The target is a capsid protein from Ligilactobacillus, with the sequence: MDLKDRLADCINNNVDLPVKLYQSYMTNKTSPELRIYDLPSTVIDEDYAGNRTEEFIFEIAMRSNDEELINQTLWNISKYISEYDFNLVSQNGSFSFNKLEVTTFPHIVSADTEGNVVYLFDFKITVDTYKESD

The starting design is an 83-residue minibinder: SELDRKRALGEAMIQALIEAQKAKEGAEEAVVTRYEFKPKRSDPDDPVYAAFAHVIVGGKLFRLTVFFDSDGEIILASTTLLQ

Predicted starting complex, target first:
């Protein structure tokens, strides 16, 4: 399922970013550093025909010594993906986009003594899929 | 194995976050409802490890996240109130 690839590409192509958004955990080896990764999800719903509604939880984190740049970047991403006409289209038909909900707004989670800080925000994507064994 | 050692380290780091959250909430107990440990490679030569937990503390549901490197240094630790 190509959901995370489509999401990362969509953000990189449509939001003005100071660095590329990479699909990986934070490393603290670069500044600015901008990453997207999935978090544990909790819900799968399935009907008798094998159609499924799945929830995926994502986190976007940014590290920089420029807090204004972090705020501009994360709020711009958050605003873009929250637009009522936001949509993702699978390249291989593995999912149908349903909705996206920002669940935690951008906020600071780390500061070091060298002036770098990390902010992050969370969001949930609901998709529809079908069971391959149908 | 090295992966088993990293998993145990991730569990210990999560437990430390649980104890800190119990102190913040004034709670005696915590109930872990989910735990995940994932090695994820961000740099070919220096993998990053992730540990995640969902925990109930003081009647509130939290998500705990820890990223750490191959040396056991914490890269990121965060606590998010879910409910």
């Amino acid at each position: 399922m190509d959901l995370k690839d489509r999401l990362a590409d969509c953000i990189n192509n449509n939001v003005d970013l100071p660095v590329k958004l990479y699909q990986s955990y934070m490393t603290n080896k670069t500044s600015p550093e901008l990453r997207i990764y999935d978090l544990p999800s909790t819900v799968i719903d399935e009907d008798y025909a094998g159609n499924r509604t799945e929830e995926f939880i994502f986190e976007i984190a940014m590290r920089s010594n420029d807090e204004e740049l972090i705020n501009q970047t994360l709020w711009n991403i958050s605003k873009y993906i929250s637009e009522y006409d936001f949509n993702l289209v699978s390249q291989n038909g593995s999912f149908s986009f349903n909705k996206l909900e920002v669940t935690t707004f951008p906020h600071i989670v780390s500061a070091d003594t060298e002036g770098n800080v990390v902010y992050l925000f969370d969001f949930k994507i609901t998709v529809d899929t079908y069971k391959e064994s149908d | 194995s090295e992966l088993d050692r990293k998993r145990a380290l991730g569990e210990a780091m999560i437990q430390a976050l649980i104890e800190a959250q119990k102190a913040k909430e004034g709670a005696e107990e915590a109930v872990v409802t989910r735990y995940e440990f994932k090695p994820k490679r961000s740099d070919p030569d220096d993998p990053v490890y992730a540990a995640f937990a969902h925990v109930i503390v003081g009647g509130k549901l939290f998500r705990l996240t820890v990223f750490f490197d191959s040396d056991g240094e914490i890269i990121l630790a965060s606590t998010t109130l879910l409910q």

The site combines a target loop, Gln23 to Asn28, with neighbouring strands bearing Tyr37, Leu39, Val109, Val118, Leu120 and Asp122, and a further loop from Pro40 to Thr42. The binder faces it with four strands. Each round compares a variant with the reference, the best design up to that point. All structures and binding effects are computed rather than measured, and may be mistaken.

The first round makes the swap Glu36Tyr in the binder's first strand, and the predicted effect is strongly negative. Glu36 rests against target Pro40, whereas the tyrosine variant cannot be placed reliably on the target. The ring may be too bulky here.

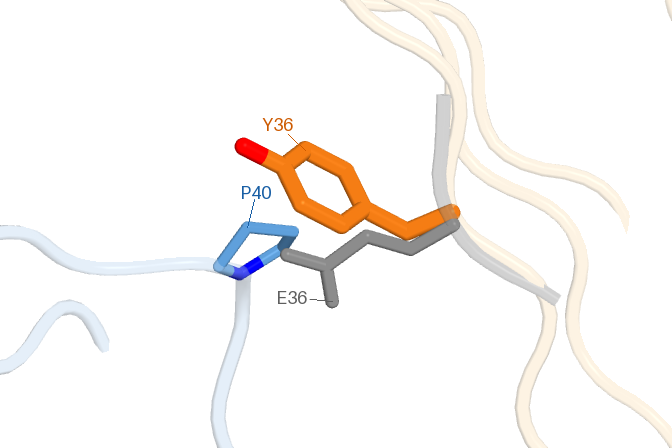
Glu36Tyr beside target Pro40, with the old side chain in gray, the new one in orange and the target in blue. Throughout, dashed lines are the polar contacts of just the one model drawn; the text counts only contacts that most of the models share.

Glu36Met, at the same position, also ranks far worse, with no dependable model of the complex. Since a flexible side chain fails too, bulk alone is an unlikely explanation, and glutamate's charge or polarity may matter.

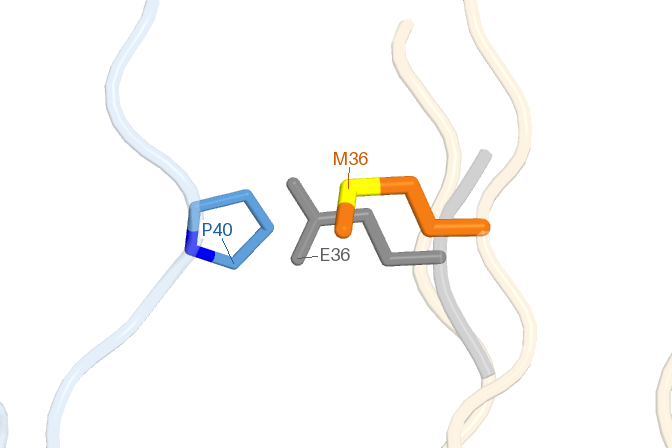
Glu36Met next to target Pro40.

Asp46Glu, in a binder loop, leaves predicted binding about the same. Glutamate still touches target Lys29 but loses aspartate's salt bridge to it, suggesting that this charge pair contributes little.

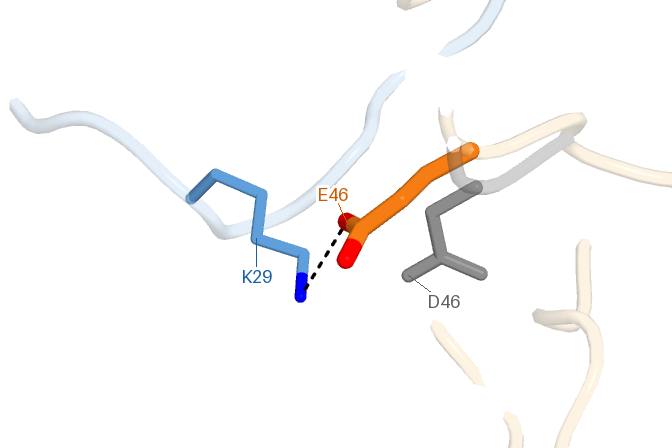
Asp46Glu with target Lys29.

In the third strand, Phe67Val brings a large predicted loss. The phenylalanine lies against target Tyr25 and Tyr37, and valine is plausibly too short to span them, although the variant's placement is too uncertain to show this.

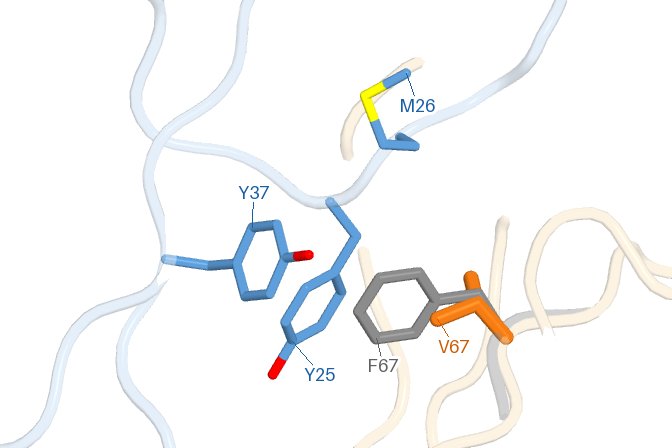
Phe67Val laid onto the earlier pose, with target Tyr25, Met26 and Tyr37.

His54Lys, in the second strand, is predicted to impair binding severely. The histidine only grazes target Pro40, and the lysine variant has no trustworthy bound arrangement, so the contacts leave this loss unexplained.

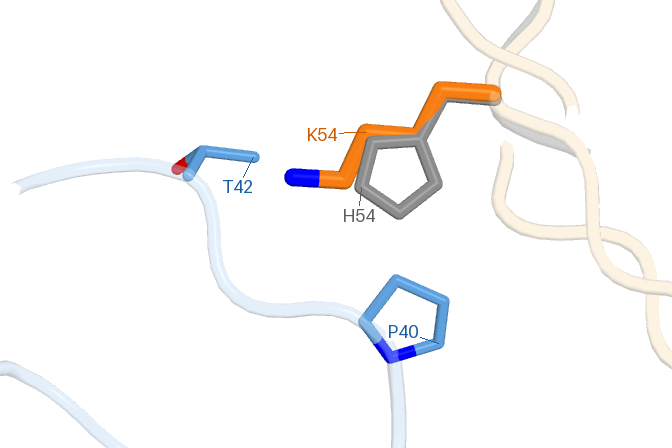
His54Lys near target Pro40 and Thr42.

With Asp46Asn, the ranking is essentially unchanged. The neutral amide gives up the salt bridge and scarcely reaches target Lys29. Elsewhere, binder Lys38 pairs with target Asp38 and binder Lys40 packs against target Ser24. These contacts may compensate, but both swaps at position 46 suggest that its bridge is dispensable.

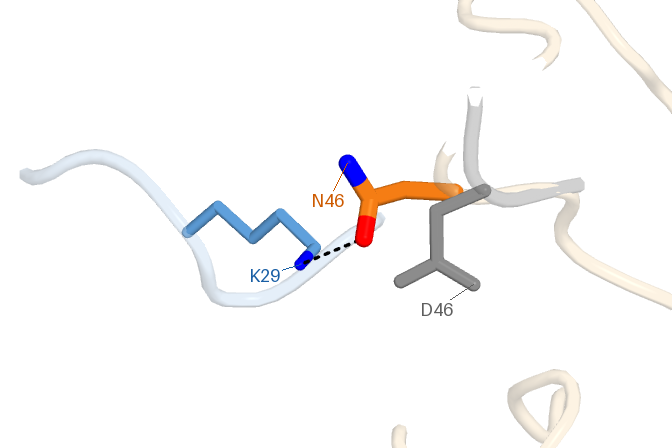
Asp46Asn with target Lys29.

Phe67Leu/Leu76Ser, spanning the third and fourth strands, is predicted to bind far worse. It removes both the ring against target Tyr25 and Tyr37 and the leucine against target Val118, and no reliable complex emerges. Reduced hydrophobic packing is a likely cause, though the two swaps cannot be separated.

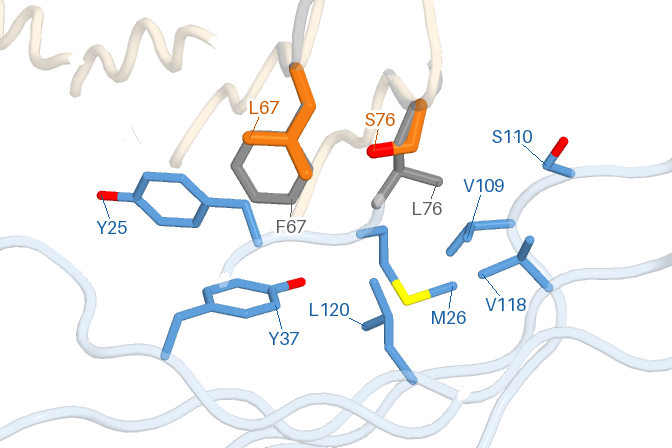
Phe67Leu/Leu76Ser overlaid on the earlier pose, with target residues including Tyr25, Tyr37, Val118 and Leu120.

Phe52Asp/Phe67Leu likewise ranks far worse, and its position on the target is unresolved. Binder Phe52, in the second strand, ordinarily touches target Tyr25, Leu39 and Pro40. Burying a carboxylate among these largely nonpolar groups should be costly, but the swap at position 67 may share the responsibility.

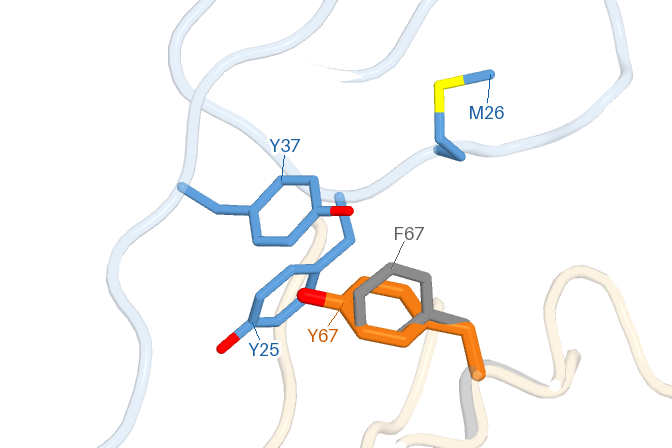
Phe67Tyr overlaid on the earlier pose, with target Tyr25, Met26 and Tyr37.



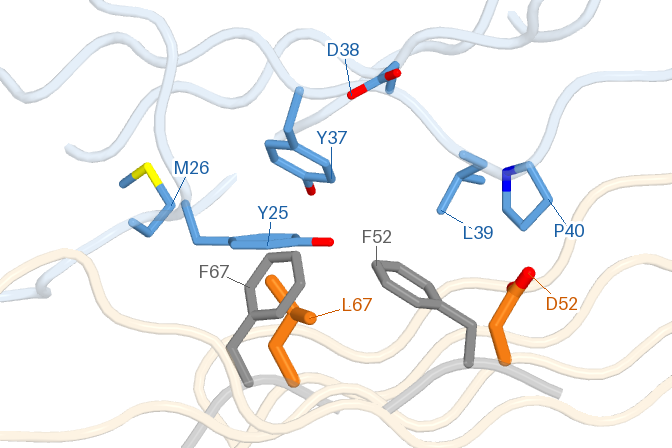
Phe52Asp/Phe67Leu with target residues including Tyr25, Tyr37, Leu39 and Pro40.

Between those two paired swaps comes the single swap Phe67Tyr, whose predicted effect is strongly negative as well. It adds only a hydroxyl to the ring that meets target Tyr25 and Tyr37, yet leaves the binder without a credible placement. There may be no room or polar partner for that group.

Ile75Ser, in the fourth strand, gives a large predicted gain and replaces the starting design as the reference. Isoleucine lies along target Met26, Thr27 and Asn28, with a backbone hydrogen bond to Asn28. Serine keeps that bond and the packing against Thr27 and Asn28, and adds a hydrogen bond to the Met26 backbone. Binder Lys38 also gains a salt bridge to target Asp38, while binder Leu76 leaves target Val118. A smaller side chain may let the strand settle against the target loop.

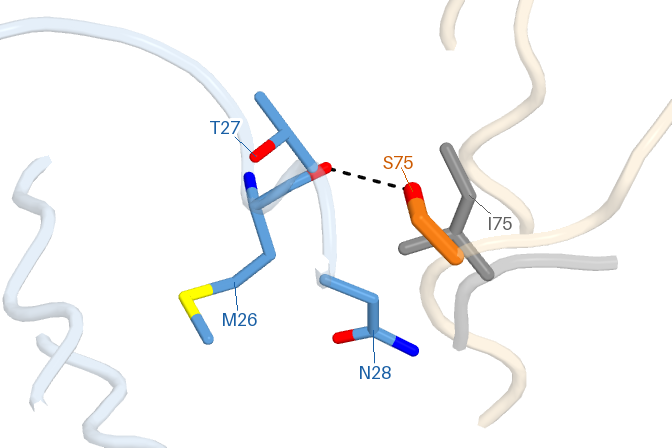
Ile75Ser alongside target Met26, Thr27 and Asn28.

Lys40Asp, in the first strand, is predicted to improve binding greatly and is carried forward with Ser75. Both side chains touch target Ser24 and Tyr25, but aspartate also forms a hydrogen bond to the Tyr25 backbone. A short carboxylate can accept a bond from a backbone amide, as lysine's side chain cannot, which probably explains the gain.

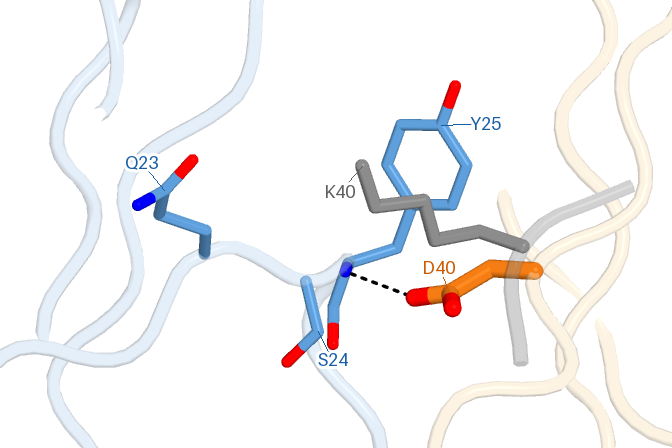
Lys40Asp with target Gln23, Ser24 and Tyr25.

Pro39Val/Phe67Met ranks better and becomes the reference. Binder Val39 brushes target Tyr25, where proline made no lasting contact. Methionine retains the packing that phenylalanine now makes with target Tyr25, Met26 and Tyr37, perhaps because its flexible, nonpolar chain adapts to them. Binder Ser75 gains packing against target Met26, and the bridge from binder Lys38 to target Asp38 disappears. Neither swap can be credited alone.

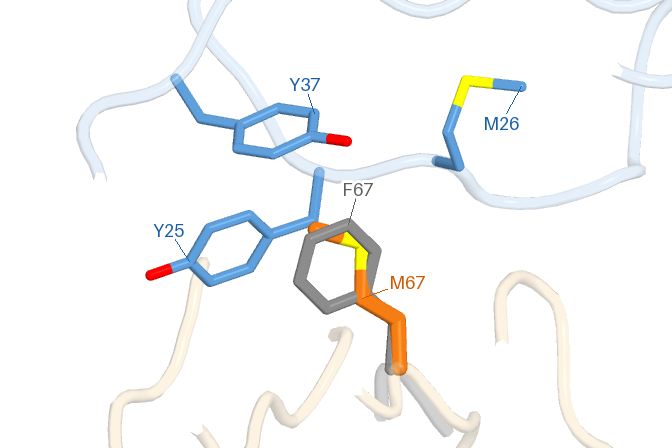
Phe67Met among target Tyr25, Met26 and Tyr37.

For Asp40Glu/Met67Ile, the predicted effect is negative. Glutamate stays against target Ser24 and Tyr25 but loses the backbone hydrogen bond, while isoleucine keeps target Tyr25 and Tyr37 but misses Met26. The longer acid, the shorter branched hydrophobe or both could account for the loss.

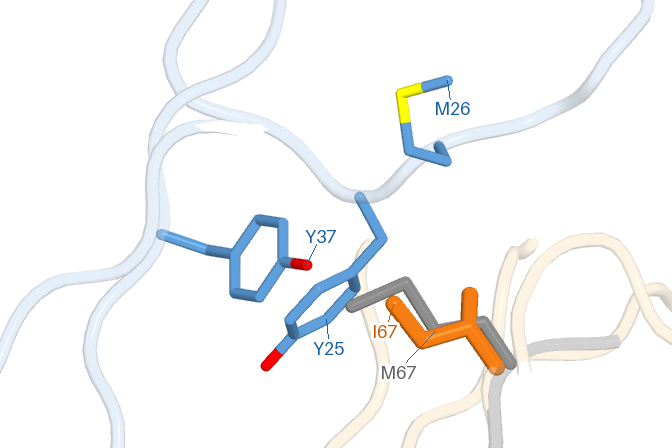
Met67Ile among target Tyr25, Met26 and Tyr37.

Val39Leu/Asp40Glu produces a large predicted loss. Leucine, like valine, only skims target Tyr25. Glutamate again lacks the bond to the Tyr25 backbone, and binder Ser75 loses its packing against target Met26. The two Glu40 variants suggest that the acid's length matters, although neither isolates it.

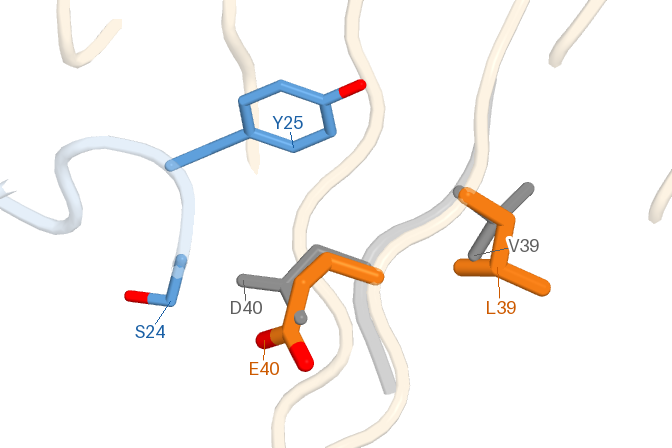
Val39Leu/Asp40Glu beside target Ser24 and Tyr25.

Ser75Val ranks about level with the reference, so serine stays. Valine cannot make the side-chain hydrogen bond to target Met26, but preserves the packing along the loop and the backbone bond to target Asn28. Binder Asp43 gains a salt bridge to target Lys29, which binder Asp46 also touches, while binder Met67 loses target Met26. Serine's earlier advantage over isoleucine may therefore owe more to size than to its hydroxyl.

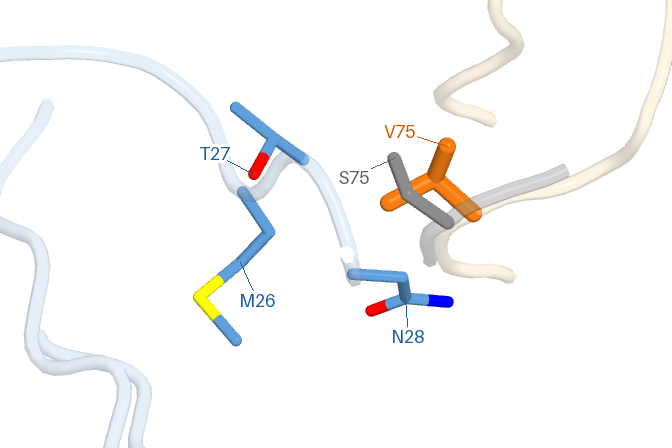
Ser75Val alongside target Met26, Thr27 and Asn28.

Arg63Gln, in the third strand, is predicted to bind worse. Glutamine maintains the contact with target Leu39 but cannot replace arginine's salt bridge to target Asp122, so this charge pair appears to be useful.

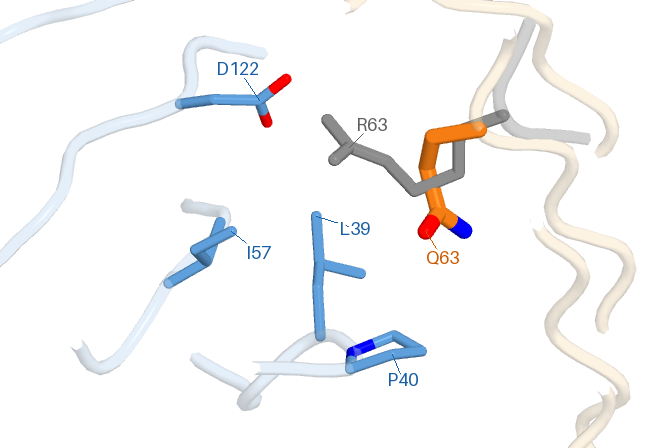
Arg63Gln with target Leu39, Pro40, Ile57 and Asp122.

The best design overall carries Pro39Val/Lys40Asp/Phe67Met/Ile75Ser, ranks far better than the start and has a confidently predicted interface. Its sequence is: SELDRKRALGEAMIQALIEAQKAKEGAEEAVVTRYEFKVDRSDPDDPVYAAFAHVIVGGKLFRLTVMFDSDGEISLASTTLLQ

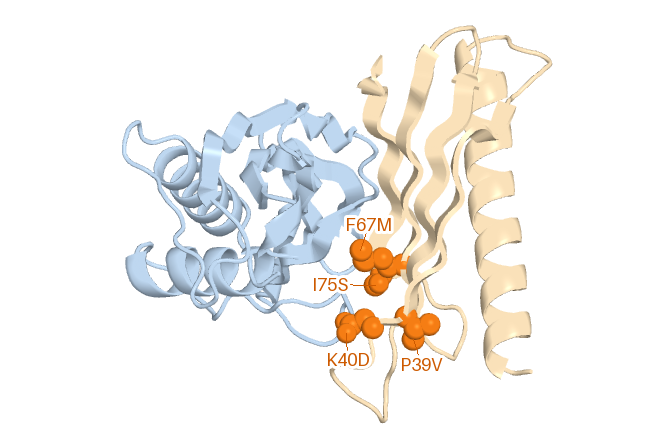
The final complex, with the target in pale blue, the binder in pale orange and side chains that differ from the start as orange spheres.

The predictions favour a binder that fits closely against the target loop from Ser24 to Asn28. The clearest gains come from aspartate at binder position 40, which reaches the target Tyr25 backbone, and a small residue at position 75, where serine and valine rank alike. Beside them, binder Phe52 and Met67 cover the largely nonpolar patch of target Tyr25, Met26, Tyr37, Leu39 and Pro40, while binder Arg63 supplies a positive partner for target Asp122.

The predictions also favour retaining binder Glu36 and His54, whereas position 46 tolerates glutamate or asparagine. They argue against valine or tyrosine at position 67 and glutamine at 63. Glutamate at 40, aspartate at 52, leucine at 39, serine at 76, and leucine or isoleucine at 67 also look unfavourable, though that evidence comes only from paired swaps.